A nanobody against the N-terminal strand of a RelE/StbE toxin

A histidine sat near the start of the target chain, on an exposed strand flanked by helices, offering both a flat ring and hydrogen-bonding groups. The target was a bacterial type II toxin-antitoxin mRNA interferase of the RelE/StbE family, and the binder was a nanobody. All structures and effects on binding came from computational prediction, not measurement.

Target sequence: MKSVHTRQFKKLFDRLPPHIQEIARRKFELFQTNPYHPSFHRRIIQSTAHLPYPHHEFRITREYRATCFMDGDIHVWVFIGSHATFDQTY

Starting nanobody: QVQLQESGGGLVQAGGSLRLSCTVSGRTSDIALLGWFRQAAGKGREFVAAMDWFFGSTYHTDSVKGRFTISKDSAKNTMYLQMNSLKPEDTAVYYCAHTDDYTPFFLASYYLNWGQGTQVTVSS

Here is the predicted structure of the unmutated complex.
């Protein structure tokens, strides 16, 4: 599974608590080898479903989410943050 | 503020191997993509390979797929290009370059800072 990141994603990642950064990196390693793992709870974000590039939500922990859109078979990661920040963004 | 330095070029016979290095310094946390481009005499820069610096995902142009492998050593802030089964057509100056955001991997015009280049010459 191929992934790229945006500047926004990196800024948000760097603001995470260090222990969440570690969990997120392990989750992204799992994603690269097993993208259908049930723990991700992958779903389309309904407010973006009608756009040319719908966004997908992934669960990092109970309290943290990451999102991407698809460019062909490439996951373009654009957001990572708390569930509260996710709700304000989407 | 990102600086890049290539090394590892040289003269090799067709069928041989070389490994190029691209060491990055400065604001390396801002790097999104690192890419390898090459420029043969009298031609424009051609995309060779790229890597997302956070995720490690790699991309190669079709003509080098299976022969060239891009990798990294994060502790040394270094990207590598392992070049096997070299052909005279691979003769060029090889450059590394970076982006600071998601961009089309193969378009040199989106890359911000460039190294000085390293010459690779493949004799028949």
């Amino acid at each position: 599974m191929k992934s790229v990141h945006t500047r926004q994603f990196k800024k948000l990642f760097d603001r995470l608590p260090p222990h969440i950064q570690e969990i997120a990196r392990r989750k992204f390693e799992l994603f690269q080898t097993n993208p259908y793992h049930p723990s991700f709870h992958r779903r389309i974000i309904q407010s973006t479903a009608h756009l040319p590039y719908p966004h997908h939500e992934f669960r990092i922990t109970r309290e943290y989410r990451a999102t991407c859109f698809m460019d062909g078979d490439i996951h373009v990661w654009v957001f990572i943050g708390s569930h509260a920040t996710f709700d304000q963004t989407y | 503020q990102v600086q890049l330095q290539e090394s590892g070029g040289g003269l090799v016979q067709a069928g041989g191997s070389l490994r190029l290095s691209c060491t990055v310094s400065g604001r390396t946390s801002d790097i999104a993509l690192l890419g390898w481009f090459r420029q043969a005499a009298g031609k424009g820069r051609e995309f060779v390979a790229a890597m997302d610096w956070f995720f490690g995902s790699t991309y190669h142009t079709d003509s080098v797929k299976g022969r060239f492998t891009i990798s990294k050593d994060s502790a040394k802030n270094t990207m590598y290009l392992q070049m096997n089964s070299l052909k005279p057509e691979d003769t060029a100056v090889y450059y590394c370059a970076h982006t600071d955001d998601y961009t089309p991997f193969f378009l040199a015009s989106y890359y911000l800072n460039w190294g000085q280049g390293t010459q690779v010459t493949v004799s028949s």

Residues were numbered sequentially along each chain, not by an antibody scheme. Every swap was made in the nanobody, and each candidate was built from and compared with the reference, the best design up to that point.

The first candidate combined F55I and D101G. In CDR2, Phe55 lay against the target's Ser3, Val4, His5, Phe9, Phe28 and Trp77, its backbone hydrogen-bonded to Gln32. In CDR3, Asp101 touched the target's Arg7 and bonded to its backbone. Predicted binding dropped sharply. No reliable complex emerged, and the loss of either the ring or the carboxylate could have been responsible.

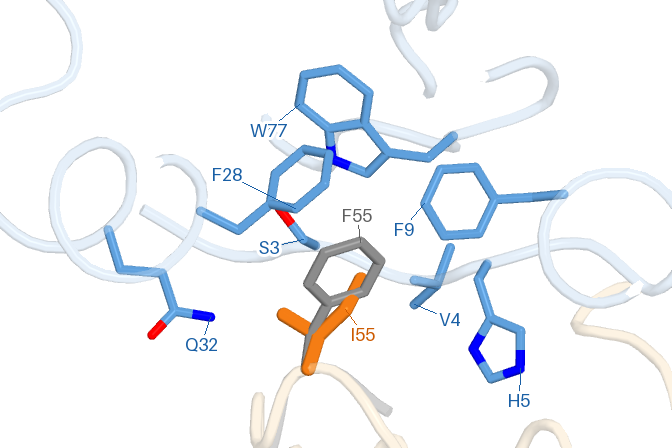
F55I laid onto the earlier pose near target Phe9, Phe28 and Trp77, with the old side chain gray, the new one orange and target residues blue. Each close-up shows one of several predicted models, with close polar atoms joined by dashes; the text counts only contacts that most of the models share.

D101R alone reversed the charge of the aspartate beside the target's Arg7. After this swap, the predicted affinity was much lower. The model could not place the binder with confidence, plausibly because arginine could not accept the backbone hydrogen bond and brought positive charges together.

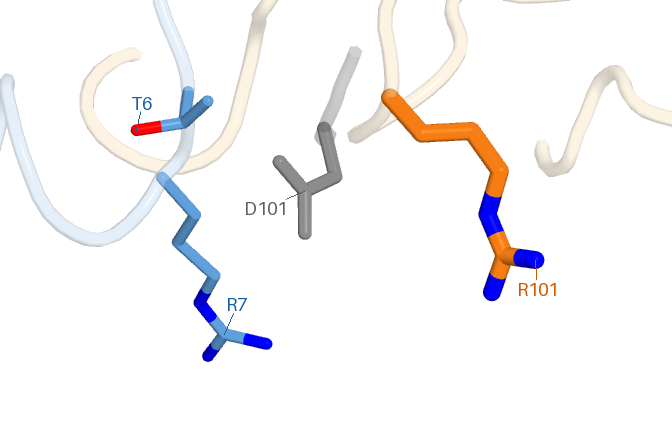
D101R beside target Thr6 and Arg7.

A32G came with F54L. Ala32 in CDR1 grazed the target's His5, while Phe54 in CDR2 rested on His5, Phe9, Lys10, Phe13 and Arg25. Binding was judged greatly weakened in the model, and the pose became uncertain. Leucine may have covered that broad patch poorly, or glycine may have loosened CDR1.

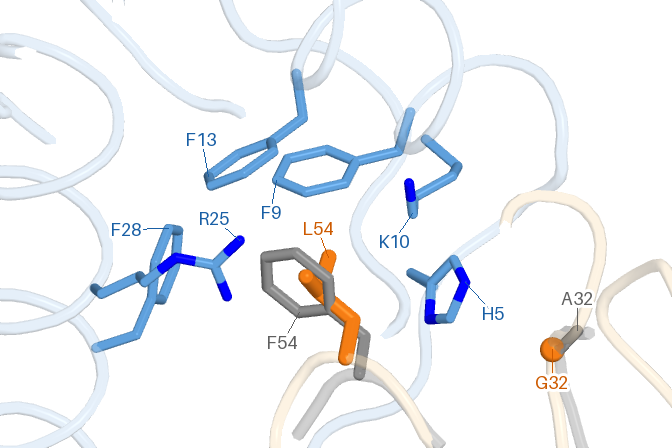
F54L and A32G with target His5, Phe9, Lys10, Phe13 and Arg25.

The next candidate carried D52S and F105L. Asp52 in CDR2 touched the target's Val4 and His5, hydrogen-bonding to both the side chain and backbone of the histidine. Phe105 in CDR3 only brushed the target's Ile74. Predicted binding held about steady, and the reference was kept. Ser52 bonded to the target's Ser3 backbone instead, and Leu105 made no lasting contact. Among other shifts, the binder's Leu33 met Val4 and Phe55 lost its bond to Gln32. Serine's new bond may have compensated, or one swap may have offset the other.

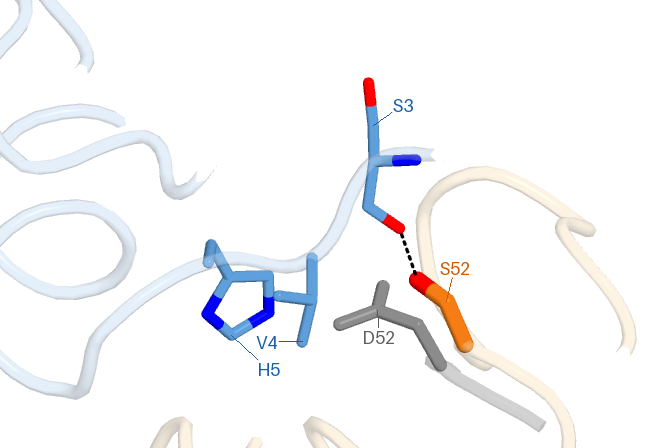
D52S beside target Ser3, Val4 and His5.

F105G then removed the side chain that skimmed the target's Ile74. The predicted affinity was higher, and this candidate became the reference. Gly105 had no stable target contact, but the binder's Tyr59 gained a hydrogen bond to the target's Ser3 backbone. Dropping a bulky, little-used ring may have let the neighboring loops settle.

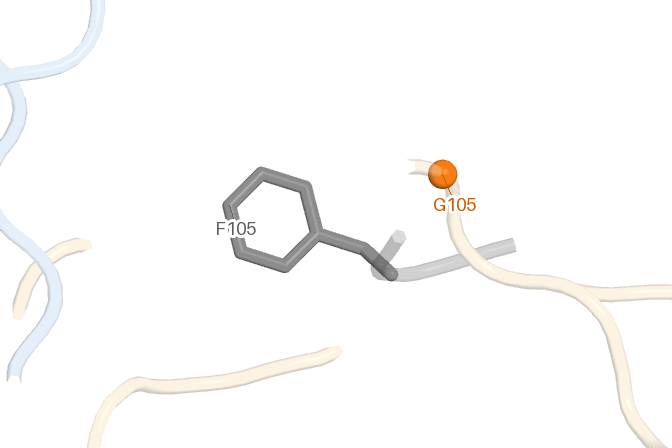
F105G, with the old binder laid onto the new pose and no target residue near enough to draw.

S29R and D52R introduced arginines at CDR1's Ser29, which grazed the target's Lys10, and at Asp52, the partner of the target's His5. The computed verdict was a severe weakening, with no trustworthy pose. Arginine was probably too long for position 52, although a positive charge near Lys10 could also have hurt.

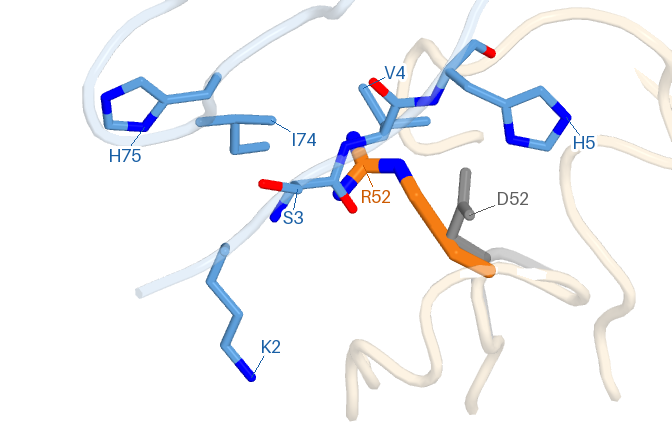
D52R laid onto the earlier pose near target Ser3, Val4 and His5.

D52R was also paired with Y59D. Besides Asp52's bonds to the target's His5, this involved CDR2's Tyr59, which lay on the target's Lys2 and Ile74 and bonded to the Ser3 backbone. Binding fell steeply, according to the model, and no dependable arrangement was found. The arginine was again suspect, but aspartate also lacked tyrosine's reach and nonpolar face.

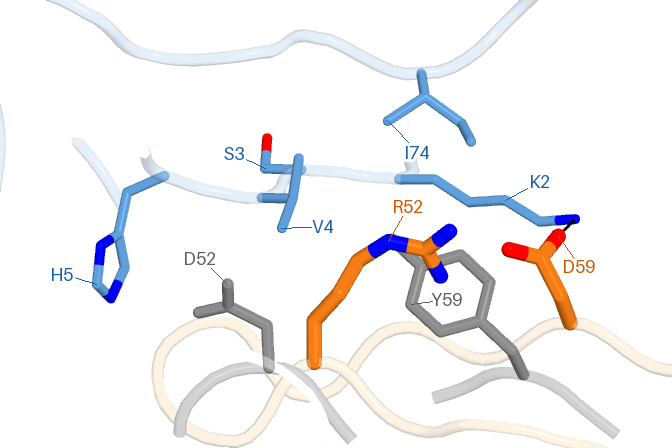
D52R and Y59D with target Lys2, Ser3, Val4, His5 and Ile74.

D52T and F54Y put a branched side chain against the target's strand and added a hydroxyl to the ring lying by its Phe9 and Phe13. After these swaps, the predicted affinity was far lower. The binder had no well-defined position, leaving it open whether threonine crowded the strand or the hydroxyl fitted badly.

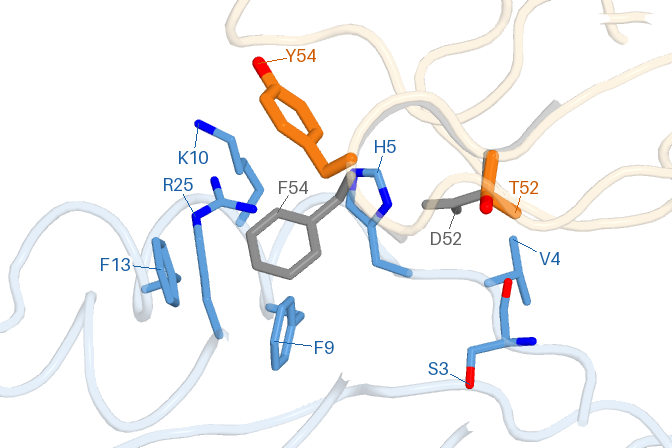
F54Y and D52T laid onto the earlier pose near target His5, Phe9, Phe13 and Arg25.

D52N, on its own, exchanged the carboxylate facing the target's His5 for an amide of similar size. Modelled binding was greatly weakened relative to the reference. Asn52 still touched Val4 and bonded to the His5 side chain, but lost the backbone bond and the packing against His5. Since the serine candidate had held steady without these, the likely problem was losing them with no substitute bond to the strand.

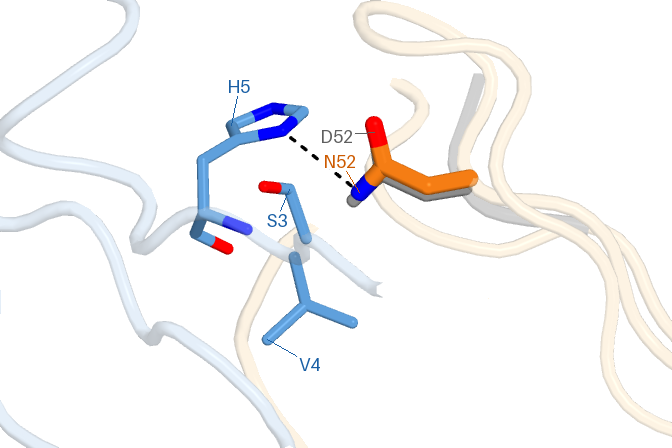
D52N beside target Ser3, Val4 and His5.

F55H and D100Y altered the ring among the target's Phe9, Phe28 and Trp77, along with the CDR3 aspartate that formed a salt bridge to its Arg7. Predicted binding dropped heavily, and the model settled on no convincing complex. A polar ring in a hydrophobic pocket and a missing charge pair were both plausible causes.

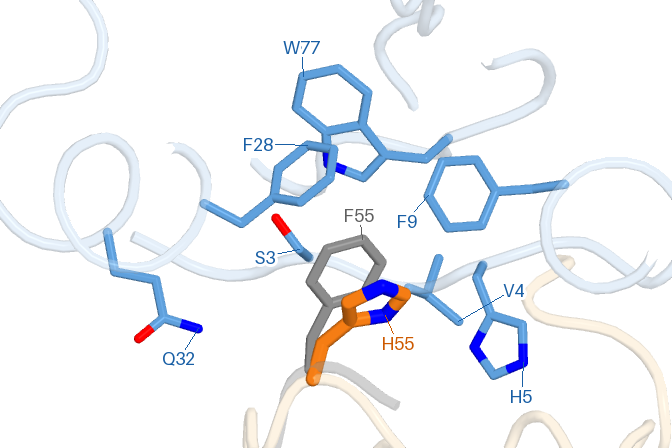
F55H laid onto the earlier pose near target Phe9, Phe28 and Trp77.

L33I and Y111F followed. Leu33 in CDR1 rested on the target's Val4, whereas Tyr111 in CDR3 had no consistent target contact. The predicted affinity was higher, so both swaps joined F105G in the reference. Ile33 still met Val4, Phe111 stayed clear, and the binder's Asp101 gained contact with the target's Thr6. A subtle adjustment of the loops was possible, but neither swap could be credited alone.

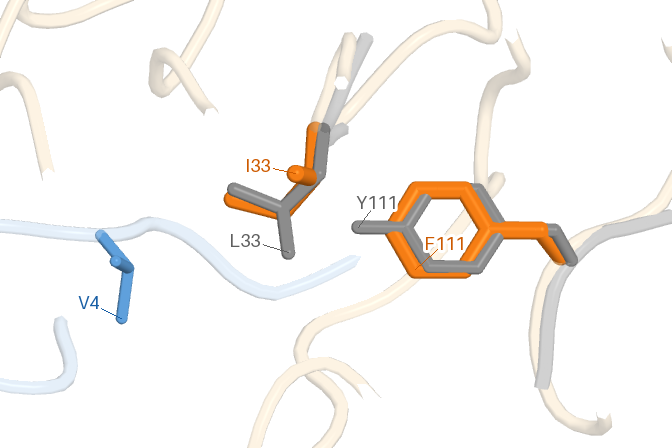
L33I and Y111F, with target Val4.

I33R replaced that isoleucine on the target's Val4 with a long, charged residue. The model rated binding as much weaker than the reference. Arg33 hardly reached Val4, and the binder's Phe55 lost its backbone bond to the target's Gln32. The spot apparently suited a hydrophobic side chain.

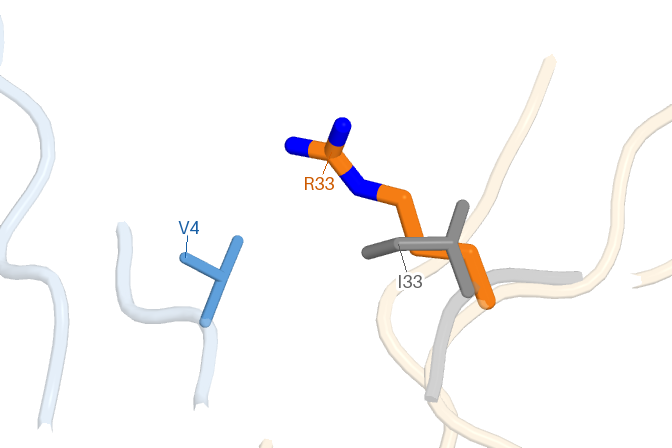
I33R beside target Val4.

D52K and D100Y changed the aspartates that held the target's His5 and Arg7, respectively. Computed binding fell a long way, and no credible pose remained. Lysine could accept none of aspartate's hydrogen bonds and tyrosine could form no salt bridge, so either might have contributed.

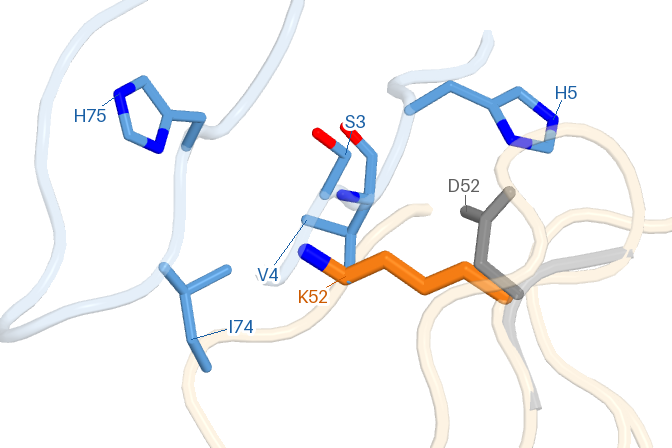
D52K laid onto the earlier pose near target Ser3, Val4 and His5.

I31K changed a CDR1 residue in marginal contact with the target's His5. Afterward, the expected affinity was far lower. Lys31 bonded to His5 through its backbone, touched the target's Lys10, Phe13 and Asp14, and formed a salt bridge with Asp14. However, it also approached the target's positive Arg25, while the binder's Ser57 and Tyr59 lost packing on Ser3 and Val4, respectively. Repulsion and a disturbed grip on the strand probably outweighed the new contacts.

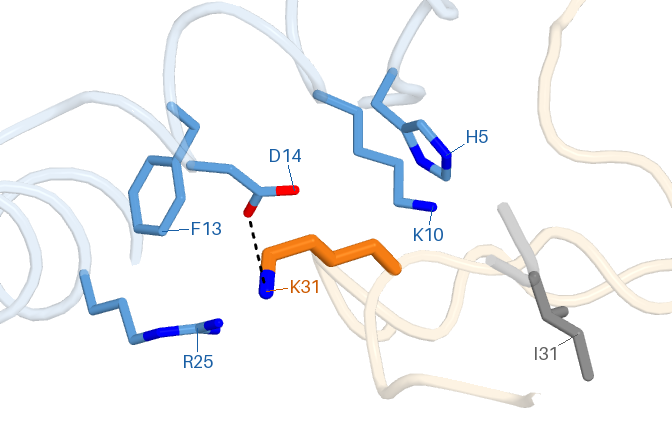
I31K, with the old binder laid onto the new pose, near target Lys10, Phe13, Asp14 and Arg25.

I31V shortened the same isoleucine near the target's His5 by one carbon. Predicted binding was essentially unchanged, and the reference stayed. Val31 still just grazed His5, and the binder's Tyr102 picked up the target's Thr6. The missing carbon had presumably done little.

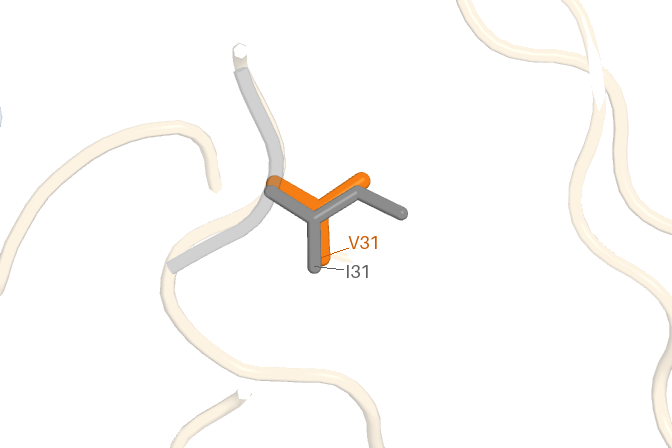
I31V, with no target residue near enough to draw.

F55L and Y59N replaced the ring in the target's aromatic pocket and the tyrosine spanning its Lys2, Ser3, Val4 and Ile74. Binding dropped in the model. Leu55 kept most contacts but lost Phe9 and the Gln32 bond, Asn59 touched only Lys2, and the binder's Thr58 lost its backbone bond to Lys2. New contacts with the target's Met1, Thr6 and Ile74 apparently did not make up for the smaller side chains.

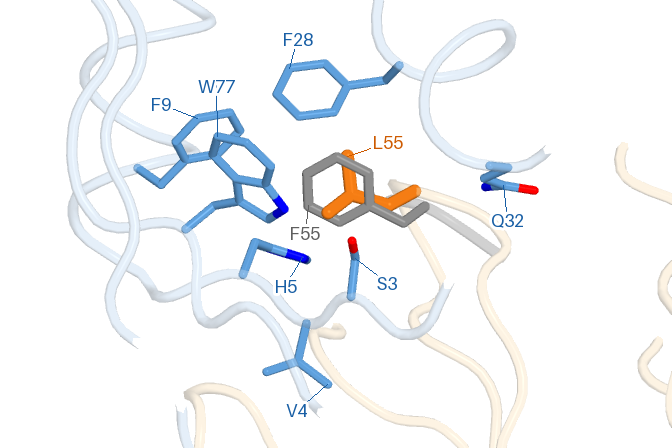
F55L among target Phe9, Phe28, Gln32 and Trp77.

I33P accompanied Y102F. Ile33 touched the target's Val4, and CDR3's Tyr102 lay on Val4 and Val76 while hydrogen-bonding to Asp71. With these swaps, the predicted affinity was much lower and the pose unresolved. Proline may have distorted CDR1, and phenylalanine lacked the hydroxyl for Asp71.

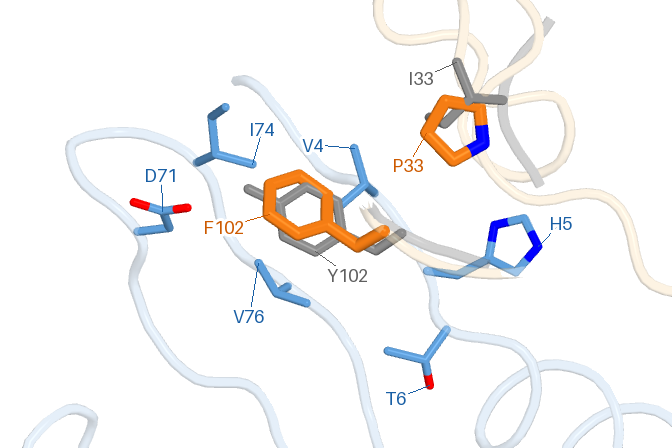
Y102F and I33P with target Val4, Asp71 and Val76.

I33V and F55I trimmed the residue on the target's Val4 and the one in its aromatic pocket. The computed assessment was a large weakening. Val33 made only slight contact with Val4, and Ile55 lost Phe9, Phe28 and the Gln32 bond, though small contacts with the target's Met1 and Thr6 appeared elsewhere. Both side chains seemed too short for their places.

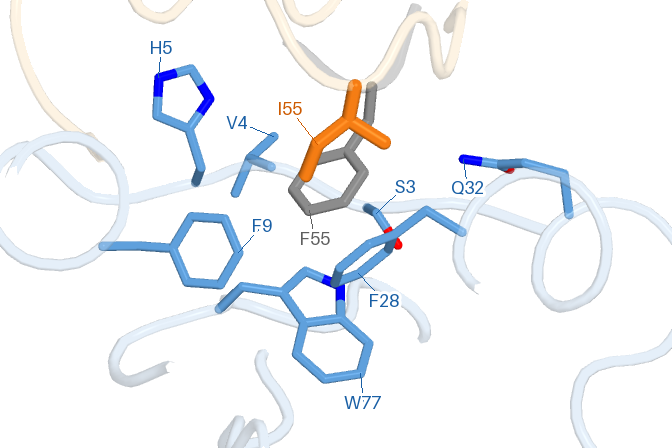
F55I among target Phe9, Phe28, Gln32 and Trp77.

D100Y and D101P removed both aspartates that engaged the target's Arg7, the second of which also touched Thr6. Predicted binding fell sharply. Tyr100 leaned on Arg7 without a salt bridge, Pro101 made no steady contact, and the binder's Pro104 reached the target's Asp71. Packing apparently could not replace the polar interactions, though proline may also have reshaped the loop.

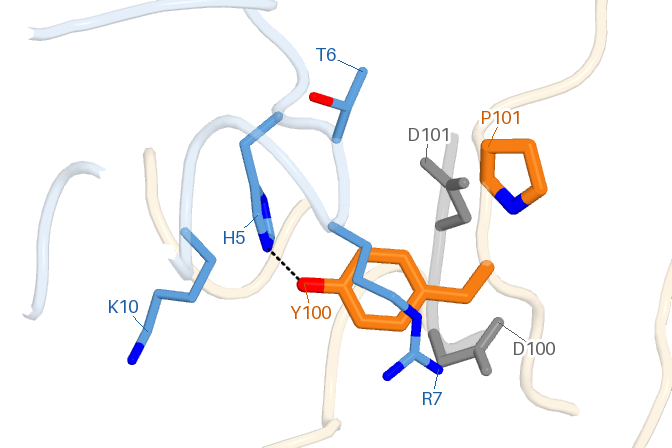
D100Y and D101P with target His5, Thr6, Arg7 and Lys10.

The best design overall carried L33I, F105G and Y111F. It had a confidently modelled interface and was predicted to bind far better than the starting nanobody.

Final nanobody: QVQLQESGGGLVQAGGSLRLSCTVSGRTSDIAILGWFRQAAGKGREFVAAMDWFFGSTYHTDSVKGRFTISKDSAKNTMYLQMNSLKPEDTAVYYCAHTDDYTPGFLASYFLNWGQGTQVTVSS

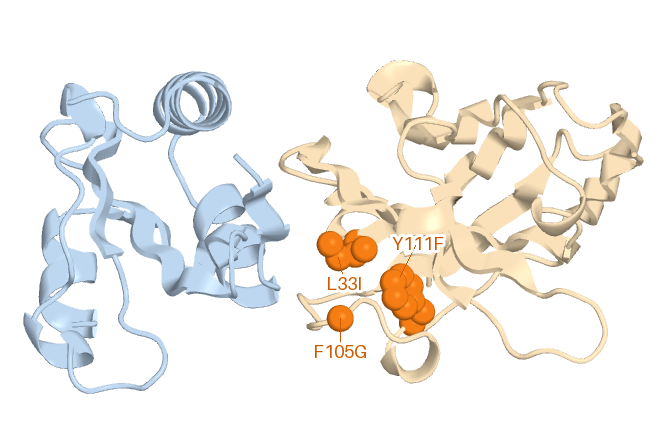
The final complex, with the target pale blue, the binder pale orange and side chains changed from the start as orange spheres.

The predictions favored a binder that gripped the target's strand from Lys2 to His5 through Asp52, Ser57, Thr58 and Tyr59. Position 52 suited a small hydrogen-bonding residue: aspartate was retained, serine was tolerated in one pairing, and asparagine was not. Phenylalanines at 54 and 55 covered the target's aromatic patch, although their replacements were only tested alongside other swaps. Asp100 and Asp101 complemented the target's Arg7, while Ile33 and Tyr102 supplied hydrophobic contact with Val4, the tyrosine also bonding to Asp71.

The model disfavored positive charges at binder positions 31, 33, 52 and 101, as well as candidates that shrank the central aromatic rings. Its gains came from leaving that core intact and adjusting its surroundings, with glycine at 105 and the pairing of Ile33 with Phe111.